Engineer: The target is a FimD/PapC C-terminal domain-containing protein from Enterobacter agglomerans: MPTAGAIIPVKFKIRVGAKAIITLLQPDSTKVPFGSVVRISSDSGNEGIVDNDGKVYMSGLPPEGNLTVIGKTQSLKCPYHLIKNDEAHGLNFFTAKCK

The starting binder is an antibody Fv: VH: DVQLQESGPSLVKPSQTLSLTCSVTGDSIRYRGLSWIRKFPGNRLEYMGYVFLFGTIGYNPSLKSRISITRDTSKNQYYLDLNSVTTEDTATYYCANSIMSYWGQGTLVTVSA VL: DIVLTQSPATLSVTPGNSVSLSCRASQSIYIAVHWYQQKSHESPRLLIKAVDILESGIPSRFSGSGSGTDFTLSINSVETEDFGMYFCQQFLTSHYTFGGGTKLEIK

Here is the predicted structure of the unmutated complex.
């Protein structure tokens, strides 16, 4: 028998945010290597993998923040700021240079 | 919650093609990637290959002449074909996401006459 | 191919003791190594990314160290659920390779 006063709405974590294909550049402007793991720094469970040409798909991106690249030689921090786009397609494309 | 499930035959005869399906639920595969890995008797793991962000593929060089990895985004499925199998291809076959942070349950495929 | 050599092949330990598992690469892979656990009848489970980054949900008794060619997975105060196979995996190149594994078993 449920306790009457104990029924509280449960909010699940919903990743609301932009979808993007991001080109990631190392500090020397070369592409981040294939196979590097990328996470949204503010949401460490939201991860992607770097594909060819330094590209990674991420969803649930805040309008601005940092990506963390778990790289092959070192971890990199990649600040970004989304520019508002035509949402008719729902997919953003941008380049982020990591530090 | 994303789930991966391998399916296909458990027994394949030598010289035939081994065909497996990885079904994905809980997320679209349109801009995702997938890895295929197998585990031989004796606990040796072998990375077989991947299918990438836009459908670009890469294969383990030792398998390149025999392997095909494809996908169908409308069915949310990935496929592995391994041609001309021998008993040395007996293994448990896994699909996993591109970073191999989550894996399907695996399916044992025995190649036997 | 980048060869990963794990030692020992088998490690017997009494629960409560601490252990270290070795992974040695045939060439420098910098920090490009992951660690996996596989228990009997289960799929591999990612433990540690890039040497020392613990995967979400993995107990803090697991840790990793190393760089270049020599890498270590450490388990502080082994628990009974820790027994099974442990694999290192390099991700320096797109031709990923795994170590041969270390079997952790009860002494």
């Amino acid at each position: 028998m449920p306790t009457a006063g104990a029924i509280i709405p449960v909010k699940f974590k919903i990743r609301v945010g932009a979808k993007a294909i991001i080109t990631l550049l190392q500090p020397d402007s070369t592409k981040v290597p294939f196979g590097s793991v990328v996470r949204i720094s503010s949401d460490s469970g939201n991860e992607g993998i770097v594909d060819n040409d330094g590209k990674v798909y991420m969803s649930g991106l805040p309008p601005e923040g940092n990506l963390t690249v778990i790289g092959k030689t070192q971890s990199l921090k990649c600040p970004y700021h989304l520019i508002k786009n035509d949402e008719a397609h729902g997919l953003n494309f941008f380049t982020a240079k990591c530090k | 919650d994303v789930q991966l499930q391998e399916s296909g035959p458990s027994l394949v005869k030598p010289s035939q093609t081994l065909s497996l399906t990885c079904s994905v639920t809980g997320d679209s595969i349109r801009y995702r990637g997938l890895s295929w890995i197998r585990k031989f008797p004796g606990n040796r793991l072998e990375y077989m290959g991947y299918v990438f962000l836009f459908g670009t593929i890469g294969y383990n060089p030792s398998l390149k002449s025999r392997i095909s990895i494809t996908r169908d985004t409308s069915k949310n499925q990935y496929y592995l074909d391994l041609n001309s199998v021998t008993t040395e291809d007996t293994a448990t076959y896994y699909c996993a996401n591109s970073i191999m942070s989550y894996w399907g349950q695996g399916t044992l495929v025995t190649v036997s006459a | 191919d980048i060869v990963l050599t794990q030692s020992p092949a088998t490690l017997s330990v009494t629960p409560g003791n601490s252990v270290s598992l070795s992974c040695r690469a045939s060439q420098s892979i910098y920090i490009a190594v992951h660690w996996y656990q596989q228990k009997s009848h289960e799929s591999p489970r990612l433990l540690i990314k890039a040497v020392d980054i613990l995967e979400s949900g993995i107990p803090s008794r697991f840790s990793g160290s190393g760089s270049g060619t020599d890498f270590t997975l450490s388990i502080n105060s082994v628990e009974t659920e820790d027994f099974g196979m442990y694999f290192c995996q390099q991700f320096l190149t797109s031709h990923y390779t795994f170590g041969g594994g270390t079997k952790l078993e009860i002494k």

How does it sit?

Analyst: Numbering is sequential along each chain; binder residues carry HC or LC for heavy or light chain, and unprefixed residues are the target's. The heavy chain covers strand residues I21, V37, I49, D51 and Y57, and meets loop residue F34. The light chain holds the K72 loop through backbone hydrogen bonds, while LC K49 forms a salt bridge with E47. All structures and binding changes here are computed, not measured.

Engineer: HC Y50 rests on F34, and HC I99 on V37, E47 and I49. Do HC Y50→Q and HC I99→Q favour or disfavour complex formation?

Analyst: It is predicted to be strongly disfavoured, and no reliable pose emerges. Making both packing residues polar probably costs hydrophobic contact, though their effects cannot be separated.

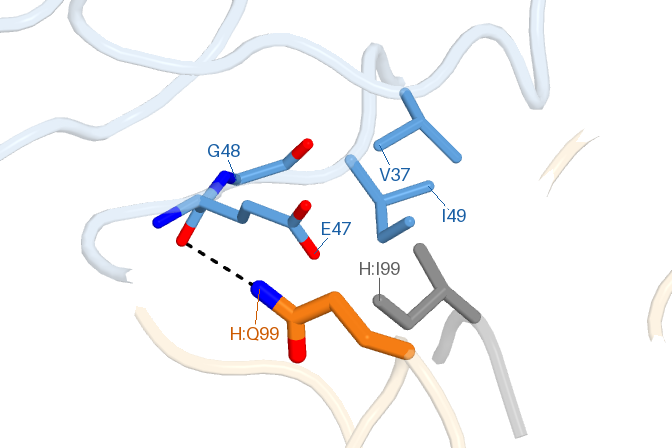
HC I99→Q beside target V37, E47, G48 and I49, with the old side chain gray, the new orange and the target blue. The close-ups each come from a single predicted structure, whose polar contacts are dashed; the text counts only contacts that most of the models share.

Engineer: HC F52 touches D51 and shares F34 with HC Y50. Classify the effect of HC Y50→R with HC F52→V.

Analyst: Predicted binding is greatly decreased, again with no dependable pose. Removing both rings likely leaves F34 poorly covered. The starting design remains the current lead.

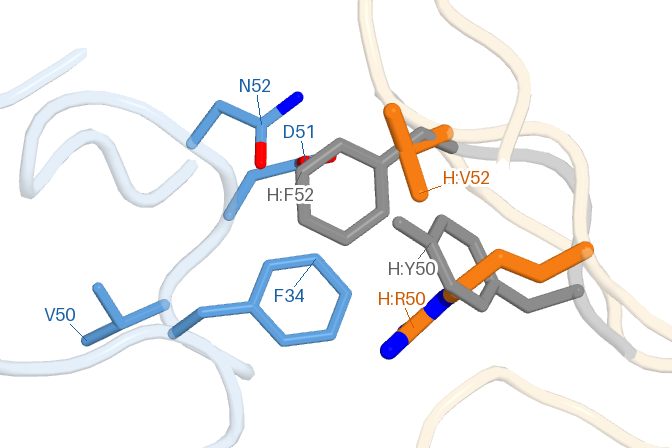
HC F52→V and HC Y50→R near target F34, D51 and N52.

Engineer: HC S98 lies against I49, and LC S94 against F34. With HC S98→A and LC S94→K, is binding tighter or looser?

Analyst: Tighter, as modelled, so this variant becomes the current lead. Both positions keep their partners, and HC L53 gains contact with V56. Alanine may suit nonpolar I49 better than serine does, and lysine's long stem may cover more of F34, but neither mutation is tested alone.

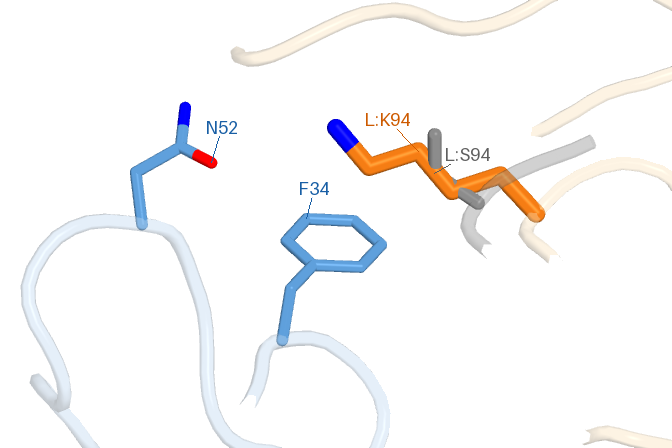
LC S94→K beside target F34 and N52.

Engineer: LC K49 pairs with E47 and touches I70, while LC K94 meets F34. Would LC K49→S with LC K94→W hurt the grip?

Analyst: Yes, it is expected to weaken. Tryptophan keeps the F34 contact, but serine only grazes R39. Losing the lysine's salt bridge and packing may outweigh a new hydrogen bond from HC S101 to E47 and a new salt bridge from LC E55 to R39.

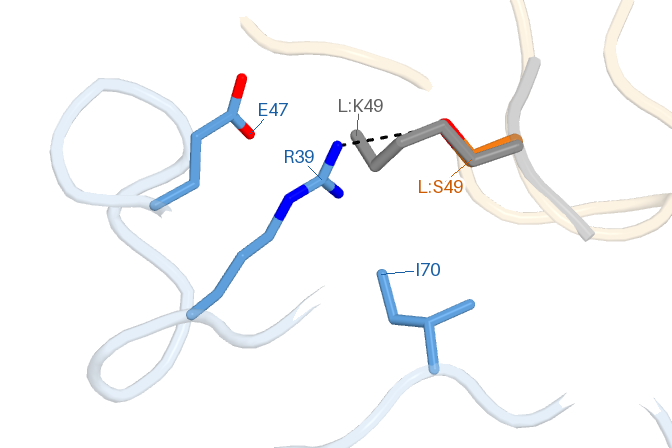
LC K49→S among target R39, E47 and I70.

Engineer: LC I31 bonds backbone to backbone with K72 and lies along K72, T73 and Q74. How does LC I31→V, with HC Y50→F against F34, affect the bound state?

Analyst: Its computed stability is about the same, so neither is kept. Phenylalanine still meets F34, suggesting the hydroxyl is dispensable. Valine loses Q74 but preserves the backbone bond.

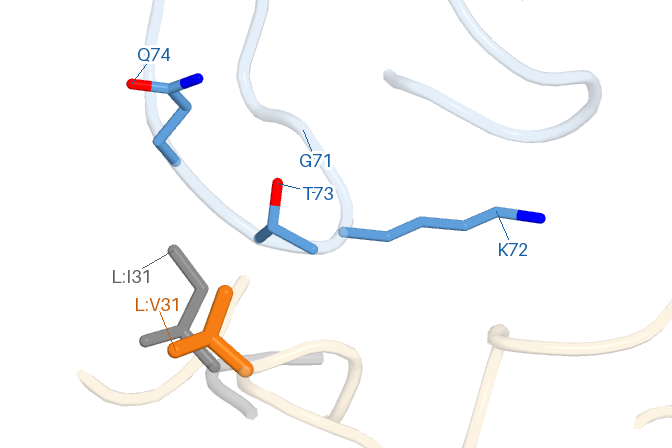
LC I31→V along target G71, K72, T73 and Q74.

Engineer: On that loop, LC F91 now contacts G71 and K72, and LC L92 touches K72 and bonds to it through its backbone. Do LC I31→R, LC F91→W and LC L92→W favour or disfavour the complex?

Analyst: The prediction favours it, making this the current lead. LC W91 additionally reaches G35 and S36, and LC W92 adds T73. LC R31 keeps the backbone bond and the T73 contact. Elsewhere, LC K94 gains a hydrogen bond to N52, while those from HC R32 to S59 and HC T56 to D51 disappear. The larger rings plausibly fill spare room, though the gain belongs to the mutations as a set.

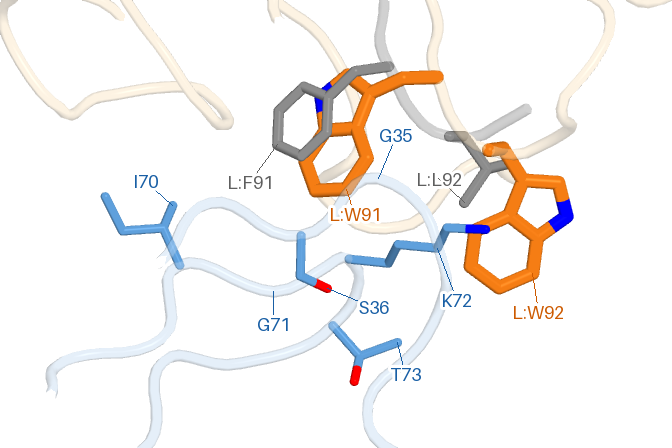
LC F91→W and LC L92→W with target G35, S36, G71, K72 and T73.

Engineer: HC T56 skims D51 and N52, and LC Y30 leans on T73. Does the HC T56→S, LC Y30→G variant bind more tightly or loosely?

Analyst: Neither; it is predicted to bind about as well, and the current lead stays. Serine hydrogen-bonds to D51, while glycine scarcely reaches K72 and T73. A gain and a loss may cancel.

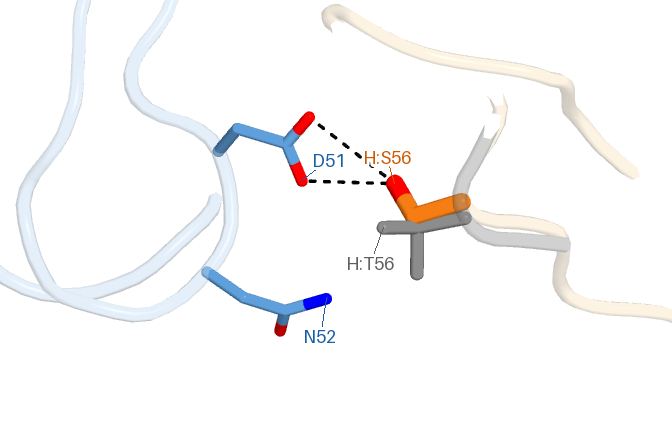
HC T56→S beside target D51 and N52.

Engineer: HC F54 covers I21, LC Y30 meets T73, and LC A50 brushes I70. Would HC F54→D, LC Y30→R and LC A50→R hurt the grip?

Analyst: Yes, modelled binding weakens sharply. LC R30 retains T73, and LC R50 contacts I70 and Q74 and hydrogen-bonds to S75 and the G71 backbone. However, LC W92 loses T73, and HC D54 leaves I21 and sits near D51. Trading hydrophobic packing for neighbouring negative charges may outweigh the added bonds.

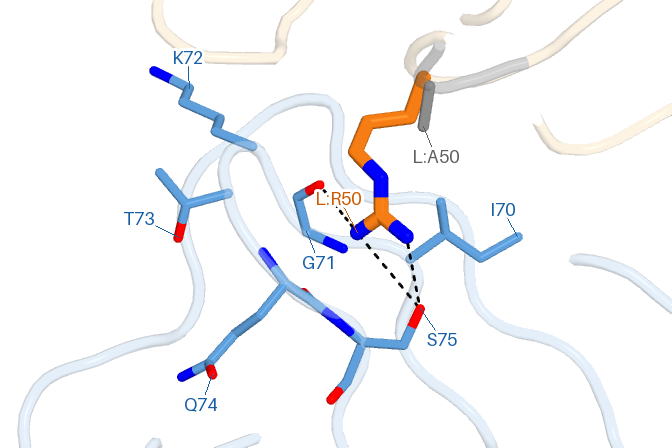
LC A50→R beside target I70, G71, Q74 and S75.

Engineer: HC L53 bonds to D51 through its backbone and nestles against D51, K55 and V56; LC I29 grazes K72. What do HC L53→W and LC I29→V do to the bound state?

Analyst: It is destabilised in the prediction. Valine still grazes K72, but tryptophan moves onto I21, which HC F54 loses. HC F54 and HC T56 now supply the bonds to D51. The bulky ring seems to force a poorer loop arrangement.

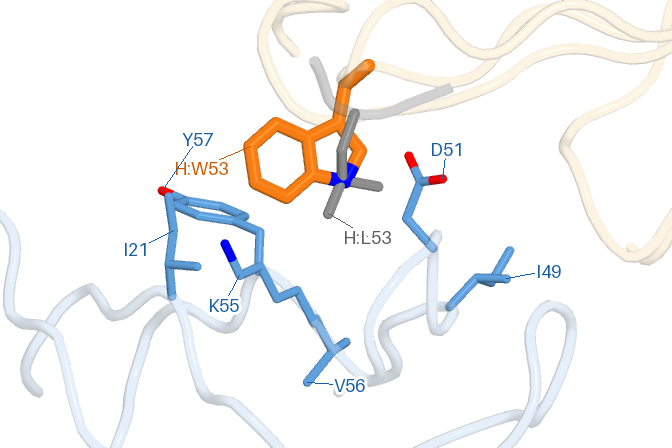
HC L53→W among target I21, D51, K55, V56 and Y57.

Engineer: HC I99 sits on V37 and I49. Is the complex favoured or disfavoured by HC I99→L, plus HC T56→S and LC I29→V at those lightly touching positions?

Analyst: Neither; predicted formation is essentially unaffected, so none is kept. Serine again bonds to D51, perhaps offsetting leucine's looser fit and LC R31's lost contact with T73.

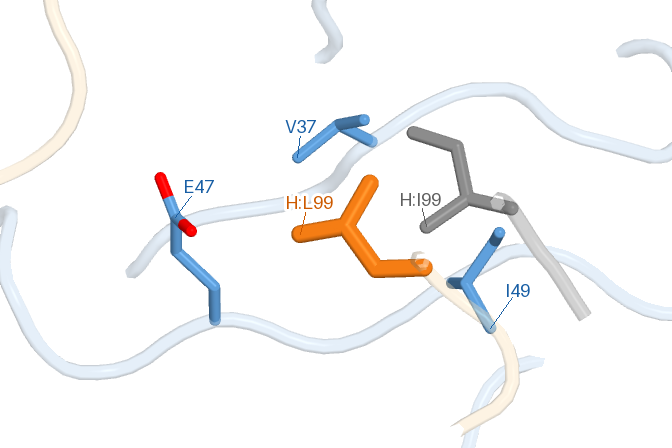
HC I99→L near target V37, E47 and I49.

Engineer: HC R32 lies against Y57, and LC Y96 just reaches F34 and G35. Classify the effect of HC R32→E with LC Y96→I.

Analyst: Computed binding is decreased. Glutamate still meets Y57, but LC I96 has no lasting contact and HC I99 loses V37. The charge reversal may be unwelcome near E47, or the tyrosine may support neighbouring packing.

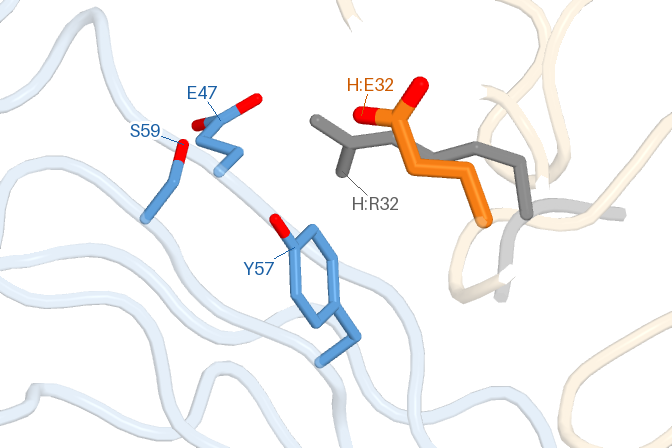
HC R32→E with target E47, Y57 and S59.

Engineer: Take HC R32→I, HC F54→Y and LC Y30→L, where the old residues touch Y57, I21 and T73 respectively. Tighter or looser?

Analyst: Much looser, by prediction. HC Y54 keeps I21, but HC I32 makes no stable contact, LC L30 only skims the K72 loop, and LC W92 loses T73. Thinner packing on both chains is a plausible cause.

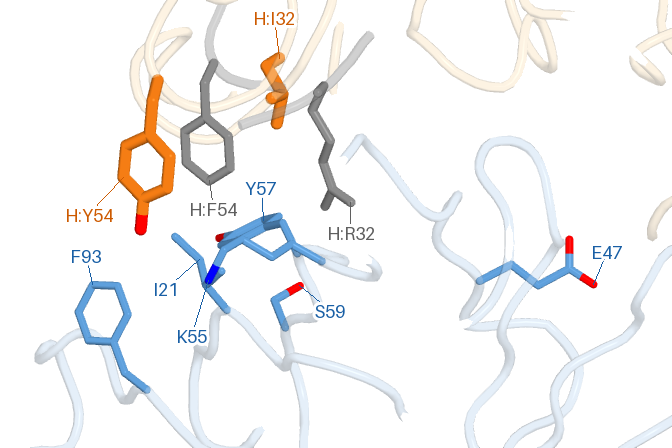
HC F54→Y and HC R32→I near target I21, K55, Y57 and S59.

Engineer: HC L53 holds D51, K55 and V56, and LC W92 holds K72 and T73. Would HC L53→I with LC W92→Y hurt the grip?

Analyst: No, it is expected to hold about steady, and the current lead stays. Isoleucine exchanges K55 for Y57, and tyrosine gives up T73. The backbone bonds to D51 and K72 survive, which may explain the tolerance.

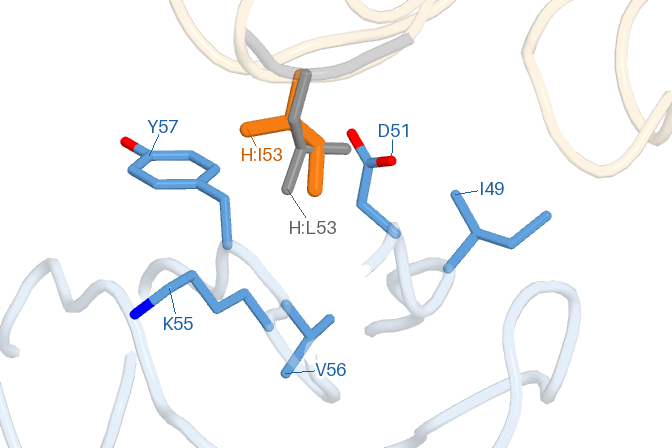
HC L53→I among target D51, K55, V56 and Y57.

Engineer: HC T56 brushes D51 and N52, HC A98 meets I49, and LC W91 spans G35, S36, G71 and K72. How would you characterise the bound state with HC T56→Y, HC A98→V and LC W91→D?

Analyst: It is predicted to be heavily destabilised, with no trustworthy pose to inspect. Replacing a broad ring with a small charged group probably removes packing, and the larger heavy-chain residues may add crowding.

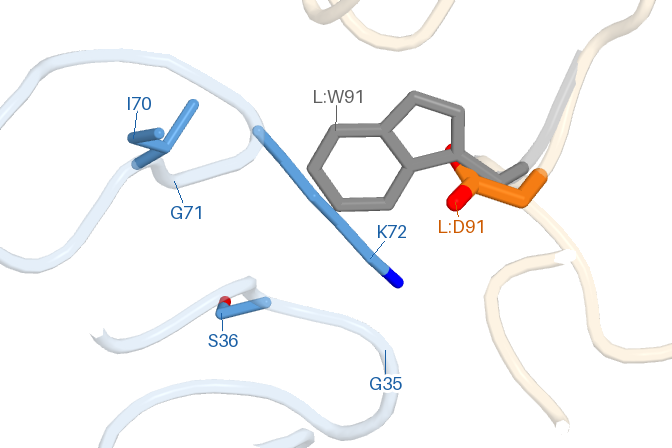
LC W91→D laid onto the current lead's pose, near target G35, S36, G71 and K72.

Engineer: HC L53 sits by D51, K55 and V56, LC A32 touches K72, and LC K94 engages F34 and N52. Do HC L53→H, LC A32→D and LC K94→Y favour or disfavour the complex?

Analyst: It is strongly disfavoured in the model, and the pose is uncertain. Although aspartate complements K72 in charge, it may not fit where alanine does. The other mutations could also disturb packing or the N52 bond.

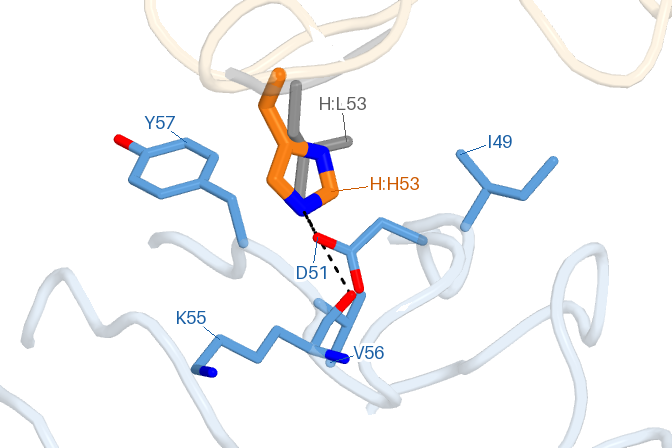
HC L53→H beside target D51, K55, V56 and Y57.

Engineer: LC I29 grazes K72, LC R31 bonds to K72 and touches T73, and LC K94 meets F34 and N52. Classify the effect of LC I29→M, LC R31→W and LC K94→R.

Analyst: Predicted binding is greatly decreased. Methionine and arginine preserve the old contacts, and tryptophan keeps the backbone bond while spreading from K72 to S75. LC A32 loses K72 and LC W91 loses S36, but the contacts do not explain so large a drop.

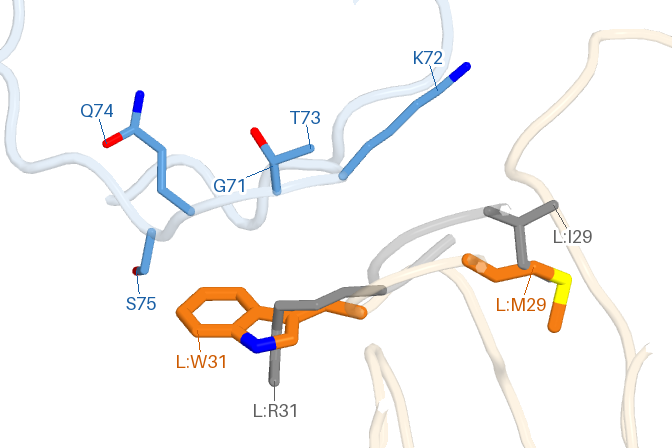
LC R31→W and LC I29→M along target G71 to S75.

Engineer: Which design is best overall?

Analyst: The one carrying HC S98→A, LC I31→R, LC F91→W, LC L92→W and LC S94→K. It is predicted to bind better than the start, with a confidently modelled interface.

Its sequence is: VH: DVQLQESGPSLVKPSQTLSLTCSVTGDSIRYRGLSWIRKFPGNRLEYMGYVFLFGTIGYNPSLKSRISITRDTSKNQYYLDLNSVTTEDTATYYCANAIMSYWGQGTLVTVSA VL: DIVLTQSPATLSVTPGNSVSLSCRASQSIYRAVHWYQQKSHESPRLLIKAVDILESGIPSRFSGSGSGTDFTLSINSVETEDFGMYFCQQWWTKHYTFGGGTKLEIK

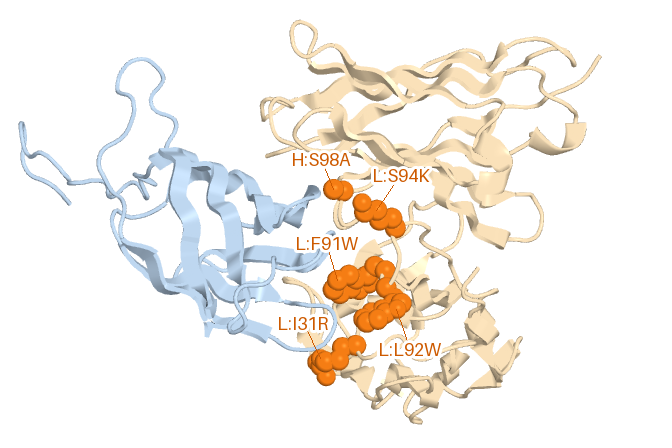
The whole final complex, with the target pale blue, the binder pale orange and side chains that differ from the start as orange spheres.

Engineer: What does this target want from a binder?

Analyst: Mutations come in groups here, so individual preferences are inferences. At the K72 loop, the predictions favour backbone bonds from LC 31 and LC 92, with large aromatics at LC 91 and LC 92. Around F34, they favour rings at HC 50 and HC 52 and lysine at LC 94.

Across the strands, they favour alanine at HC 98 and an aliphatic residue at HC 99 over I49, leucine or isoleucine at HC 53 beside D51, and phenylalanine at HC 54 on I21. The best design also keeps HC Y31 and HC R32 against Y57, and LC K49 paired with E47.

They argue against putting polar or charged groups in place of the hydrophobic side chains at HC 50, HC 54, HC 99 and LC 91, removing that salt bridge, or placing tryptophan at HC 53 or LC 31. Extra contacts at one position do not ensure better predicted binding when packing is lost elsewhere.